# An antibody Fv against a CI repressor N-terminal domain-containing protein

The starting design was an antibody Fv set against a bacteriophage CI repressor N-terminal domain-containing protein from Thomasclavelia.

Target sequence: MNKKIISLLALFGFNQTDYANHMSMSKSSLSNKMKRGSYTAKDLIELAEMTGNRLAIVDENDKVIIEFSKEDL

Starting design: VH: QVQLVQSGAEVKKPGASVKVSCKASGYTFTSYNINWVRQATGQGLEWMGWINPNSGSTGYAQKFQGRVTMTRNTSISTAYMELSSLRSEDTAVYYCARLPVSPLDNGKDYWGQGTTVTVSS VL: QSVLTQPPSVSAAPGQKVTISCSGSSSNIGDNLVSWYQQLPGTAPKLLIYDDDKRPSGIPDRFSGSKSGTSATLGITGLQTGDEADYYCGTVDDDSPAGRVFGGGTKLTVL

This is the structural model for those sequences.
């Protein structure tokens, strides 16, 4: 999970400080969350939103079944 | 067969501006950031900034903040880097690059051929 | 500056082994993924190692990467004259705006 989040941030030109700021938390709080692996649905929704993407469940044919967004928080 | 093809060499006087282009092909241009990296003769790589071609968002290294502008035209899959108020210290080869990210590219990078910018009086 | 520190040069004979170090901080090497690049004379850089220790397809296994704490290491065994190049480490830096950094580069000479 951590490598995927780090890689996705880097893909869109962000670092972990940018992610922490987007979630209104300190870099140290984010670092502890990532070390523990204590990711929430909010964390992933915020990641998708800040990168200009959508968080979704897709079927085996890449068809979107359901999306999650900030409105669900 | 991803390619990044850059515009040709430039000779500029101090105080002028230069705009280097980088045309992408062989992939979905809007799916990956374009990074700009320069290298003065006999010197190391110096990262300048990135542009997200989808959103147009940019991030610049602090050294270049206020002098650099990165833009793109998605209809022709082309990124641009403009550096203003040129000095002799800006003489370098300027590269555009798609730097590695593991989820999408499995460790592949792509670099343009480089654009030599010479700043002299 | 959150600059990645590399030795300016290293040298070894053909067939020998060499290592190139890259020292950083927790905000870059410690918390982020390290890449290594080879730059042959007169060419653009080329990726050798990504995700700390992985080789792209087409890179021979005599090139290796490792990371411990805030230091990364590129290893090259069975040195060939064609390995004579500049080598750069690179990563994301959490303390820098926009976030990318390179090491100063290491010139490898094969004697």
């Amino acid at each position: 999970m951590n490598k995927k989040i780090i890689s996705l941030l880097a893909l869109f030109g962000f670092n972990q400080t940018d992610y922490a700021n987007h979630m209104s938390m300190s870099k140290s709080s984010l670092s502890n969350k990532m070390k523990r692996g204590s990711y929430t649905a909010k964390d992933l929704i915020e990641l998708a939103e800040m990168t200009g993407n959508r968080l979704a469940i897709v079927d085996e044919n890449d068809k979107v079944i359901i999306e999650f967004s900030k409105e669900d928080l | 067969q991803v390619q990044l093809v850059q515009s040709g060499a430039e000779v500029k006087k101090p105080g002028a501006s230069v705009k280097v282009s980088c045309k992408a092909s062989g992939y979905t241009f809007t799916s990956y950031n374009i990074n700009w990296v320069r290298q003065a003769t006999g010197q190391g790589l110096e990262w300048m900034g990135w542009i997200n071609p989808n959103s147009g968002s940019t991030g610049y290294a602090q050294k270049f903040q206020g002098r650099v502008t990165m833009t793109r035209n998605t209809s022709i899959s082309t990124a641009y880097m403009e550096l203003s108020s040129l000095r002799s210290e800006d003489t370098a080869v300027y590269y555009c690059a798609r730097l590695p990210v593991s989820p999408l590219d499995n460790g592949k990078d792509y670099w343009g051929q480089g654009t030599t910018v010479t700043v002299s009086s | 500056q959150s600059v990645l520190t590399q030795p300016p040069s290293v040298s070894a004979a053909p067939g020998q082994k060499v290592t190139i170090s890259c020292s950083g901080s927790s905000s870059n090497i410690g918390d982020n993924l390290v890449s290594w690049y080879q730059q042959l004379p007169g060419t653009a850089p080329k990726l050798l190692i990504y995700d700390d220790d992985k080789r792209p397809s087409g890179i021979p296994d005599r090139f290796s990467g490792s990371k411990s704490g805030t230091s990364a290491t590129l290893g090259i065994t069975g040195l060939q004259t064609g390995d004579e190049a500049d080598y750069y480490c690179g990563t994301v830096d959490d303390d820098s705006p926009a976030g990318r950094v390179f090491g100063g580069g290491t010139k490898l000479t094969v004697l």

Residues are numbered sequentially along each chain. All structures and binding outcomes here were computed, not measured.

CDR-H3 lay along a target helix at S7, A10 and L11, while CDR-L3 followed the adjoining loop through N15 to Q16 and T17. VL L33 rested against target K3 and I6, and VL D31 and D94 formed salt bridges with target K27.

## CDR-H3 and CDR-L3

In round 1, P to H at VH position 103 with V to L at VL position 92 was predicted to enhance affinity compared with the start. The histidine touched target K4 where proline had touched S7, and the leucine met target A10 where valine had met N15. Both were carried forward, though neither could yet be credited alone.

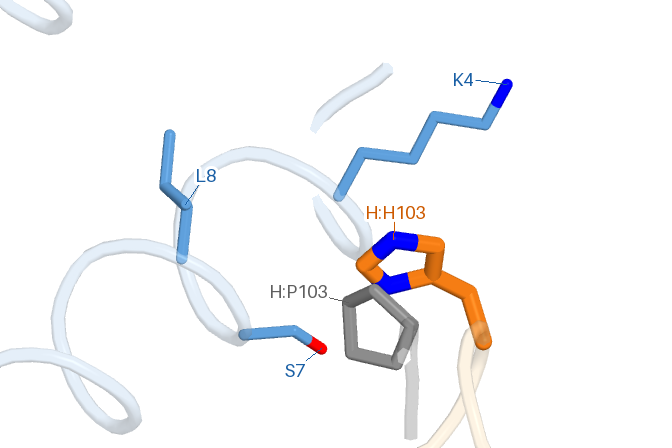
P to H at VH position 103 near target K4, S7 and L8, with the old side chain gray, the new one orange and target residues blue. In every panel, a dashed line is a polar contact in that particular model; some don't hold up in repeat predictions, and the text doesn't count them.

In round 2, S to N at VH position 102 with H to W at VH position 103 probably bound worse than the best design so far, by prediction. Asparagine lost the serine's hydrogen bond to target S7, while tryptophan stayed against K4. CDR-L3 also lost contacts with target F14 and N15, so the bulkier pair may have shifted the whole Fv.

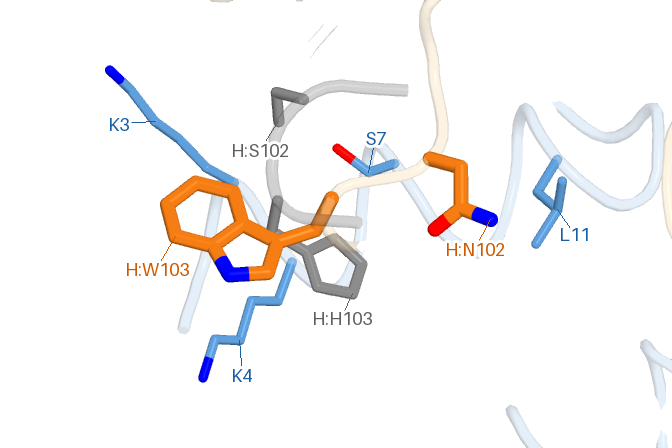
S to N at VH position 102 and H to W at VH position 103, near target K3, K4, S7 and L11.

The round 3 variant, S to W at VH position 102 with L to F at VH position 104, showed far poorer predicted binding. The original residues had contacted target S7 and L11 respectively, but the variant could not be placed reliably. Perhaps the aromatic rings needed more room than the helix allowed.

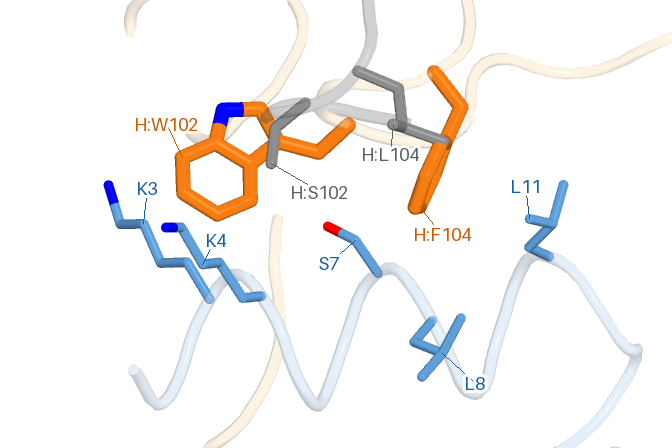
S to W at VH position 102 and L to F at VH position 104, near target K4, S7, L8 and L11.

Round 4 swapped A to S at VL position 98, and the Fv ended up a weaker binder in the model. Alanine had nestled against target F14 and N15, whereas serine made no lasting contact. A nonpolar methyl group apparently suited the spot better in this design.

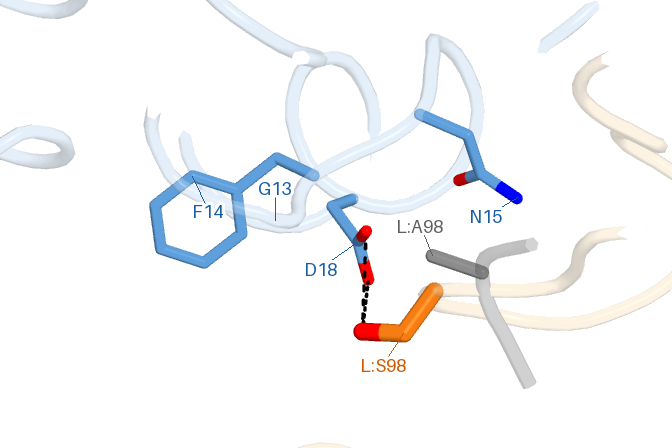
A to S at VL position 98, near target G13, F14, N15 and D18.

With H to P at VH position 103 in round 5, the target was predicted to find the Fv a tighter partner. Proline kept the contact with target K4, and VH W50 reached target A10, although VH S102 lost its hydrogen bond to target S7. The rigid ring may have steadied the loop. This became the best design so far, and since it differed from the start only by VL L92, it isolated that leucine's benefit.

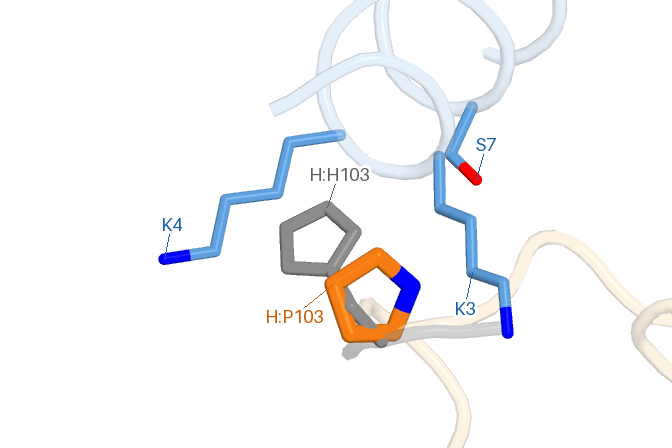
H to P at VH position 103, near target K3, K4 and S7.

Adding G to S at VL position 99 in round 6 was expected to make binding weaker. Neither residue steadily touched the target, yet VH W50, VH P103 and VL D95 lost contacts with target A10, K4 and N15 respectively. Glycine may have permitted a loop shape that serine disfavored.

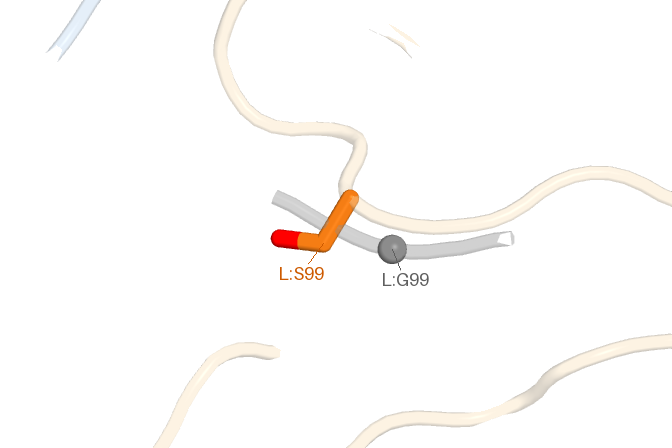
G to S at VL position 99, with no target residue near enough to draw.

## Around target K3 and the F14–N15 loop

In round 7, D to Y at VL position 51 was predicted to reduce affinity greatly compared with the best design so far. Tyrosine stayed against target K3 and added a backbone hydrogen bond to it, but VH P103 left target K4 and VH V101 moved from target S7 to A10. A small acid probably suited this lysine-rich region better than a large neutral ring.

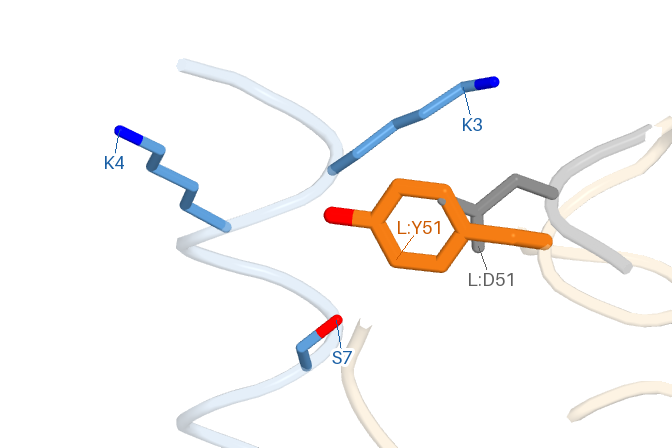
D to Y at VL position 51, near target K3, K4 and S7.

In round 8, L to I at VL position 33 with A to G at VL position 98 probably bound worse than the best design so far, as modelled. Isoleucine touched target I6 as well as K3. Glycine traded alanine's fit against target F14 and N15 for backbone hydrogen bonds to N15 and D18, while VH N33 lost its hydrogen bonds to the target helix.

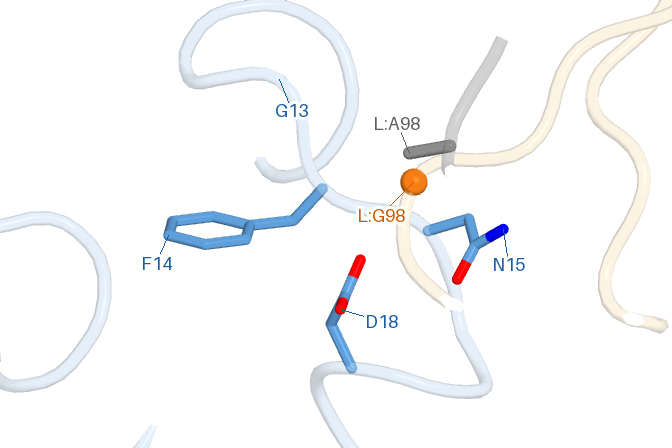
A to G at VL position 98, near target G13, F14, N15 and D18.

The round 9 variant, A to G at VL position 98 alone, showed far poorer computed binding. A backbone hydrogen bond to target D18 replaced the contacts with F14 and N15. Removing the methyl group plausibly left a gap and loosened the loop.

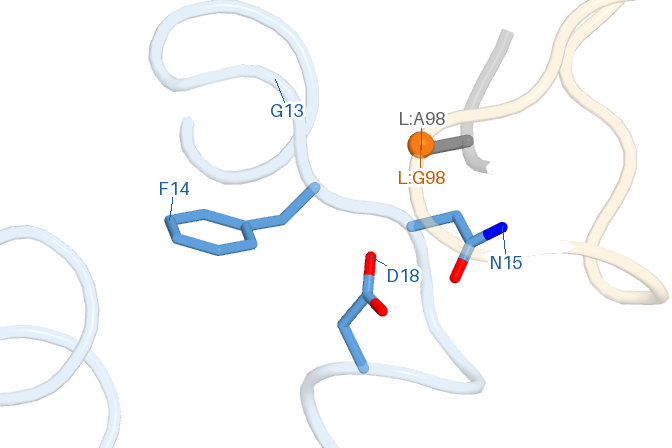
A to G at VL position 98, with target G13, F14, N15 and D18.

Round 10 swapped L to I at VL position 33 alone, and the Fv was predicted to bind much like the best design so far, which stayed in place. The added contact with target I6 and a salt bridge from VL D52 to target K3 may have balanced VH losses at target S7, A10 and L11. That pointed to glycine as the liability in round 8, where isoleucine seemed to have softened the loss.

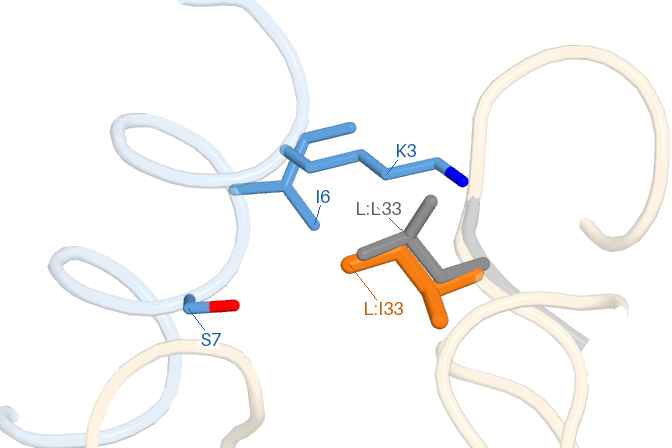
L to I at VL position 33, near target K3, I6 and S7.

## CDR-L1 and CDR-H3

With D to K at VL position 31 in round 11, the target was predicted to find the Fv a far looser partner. Aspartate had paired with target K27 and hydrogen-bonded to S31 and, through backbone, to Q16. The variant had no dependable bound arrangement, plausibly because one positive charge now faced another.

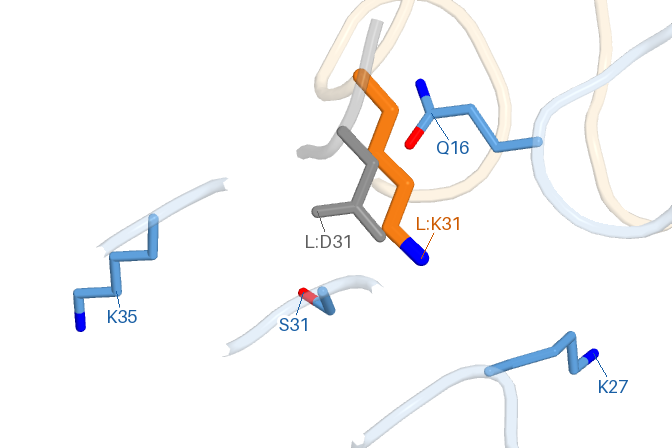
D to K at VL position 31, near target Q16, K27, S31 and K35.

Adding P to G at VH position 103 and L to F at VL position 33 in round 12 was expected to make binding much weaker. Glycine gave up target K4 and only grazed S7. Phenylalanine touched target K3 and I6, but CDR-L3 lost backbone hydrogen bonds to target N15. A floppier loop, a crowding ring or both could have been responsible.

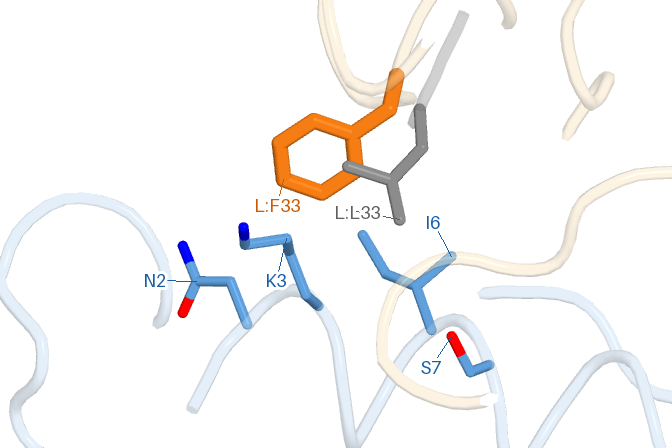
L to F at VL position 33, near target N2, K3, I6 and S7.

## CDR-L3 beside target A10 and N15

In round 13, D to S at VL position 93 was predicted to enhance affinity compared with the best design so far, and the mutation was carried forward. Both residues made the same backbone hydrogen bond to target N15, so the contacts did not explain the gain.

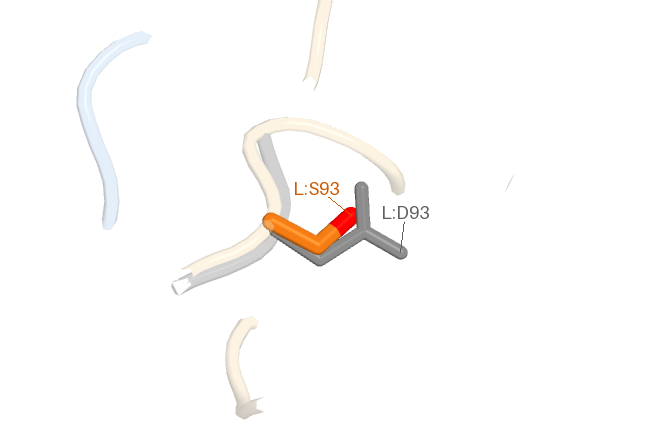
D to S at VL position 93, with no target residue near enough to draw.

In round 14, L to S at VL position 92 probably bound far worse than the best design so far, by computation. Serine merely brushed target A10, where leucine had sat snugly, and VH contacts with target L11 and K3 were lost. Since valine had also fared worse than leucine, the position seemed to need both hydrophobicity and reach.

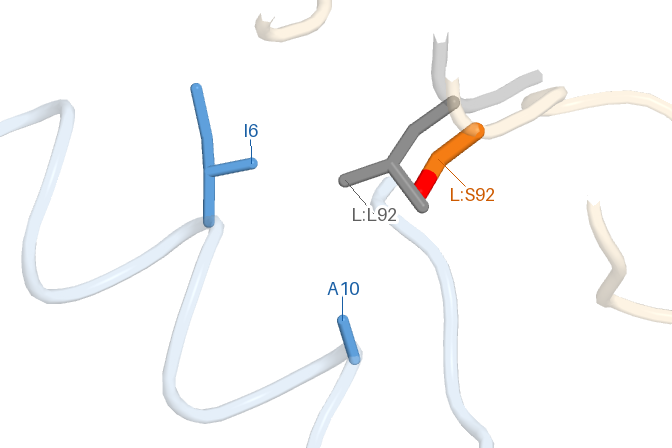
L to S at VL position 92, near target I6 and A10.

The round 15 variant, A to S at VL position 98, showed essentially unchanged predicted binding and was not kept. This time serine held the contacts with target F14 and N15 and hydrogen-bonded to the backbone of G13. The design had gained VH P103 and VL S93 since round 4, suggesting that this mutation's cost depended on its surroundings.

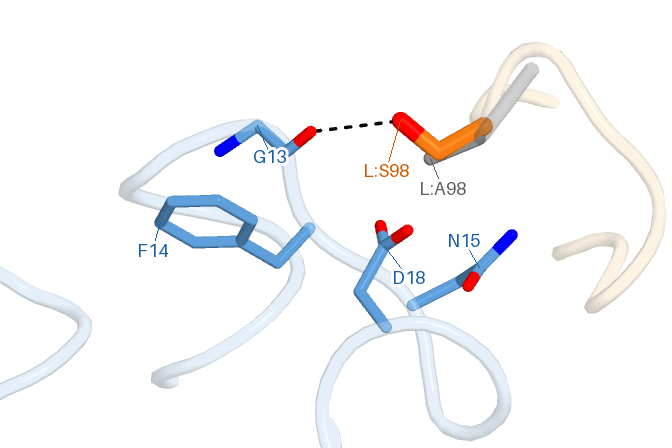
A to S at VL position 98, with target G13, F14, N15 and D18.

## The whole interface

The best design overall came from round 13 and carried V to L at VL position 92 and D to S at VL position 93. It was predicted to bind far better than the start, with moderate confidence in the modelled interface.

Final design: VH: QVQLVQSGAEVKKPGASVKVSCKASGYTFTSYNINWVRQATGQGLEWMGWINPNSGSTGYAQKFQGRVTMTRNTSISTAYMELSSLRSEDTAVYYCARLPVSPLDNGKDYWGQGTTVTVSS VL: QSVLTQPPSVSAAPGQKVTISCSGSSSNIGDNLVSWYQQLPGTAPKLLIYDDDKRPSGIPDRFSGSKSGTSATLGITGLQTGDEADYYCGTLSDDSPAGRVFGGGTKLTVL

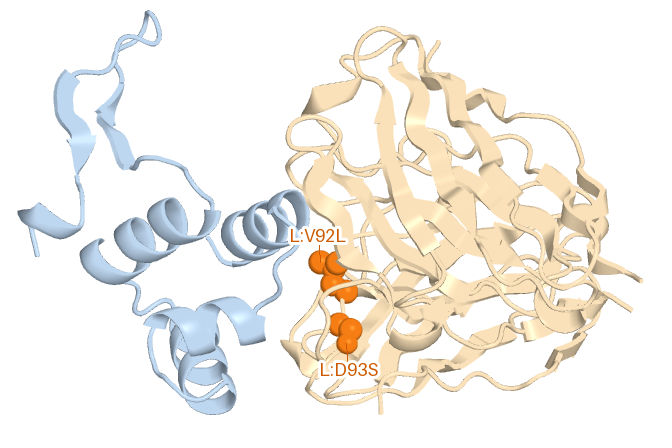
The final complex, with the target pale blue, the binder pale orange and side chains that differ from the start as orange spheres.

The predictions favored a CDR-L3 whose backbone followed target N15, with leucine at VL position 92 reaching target A10, serine at 93, alanine at 98 and glycine at 99. Serine at VL position 98 was tolerated only in the later design. They also favored acids facing the target's lysines: VL D31 at K27, alongside the untested VL D94, and VL D51 at K3. Along the helix, they preferred proline at VH position 103 and accepted leucine or isoleucine at VL position 33, while VH N33, W50 and L104 held the stretch around target A10 and L11.

They disfavored a positive charge at VL position 31, tyrosine at 51, a small polar residue at 92 and glycine at 98. Bulkier residues across VH positions 102 to 104 also fared poorly in rounds 2 and 3, although those mutations were tested only in pairs.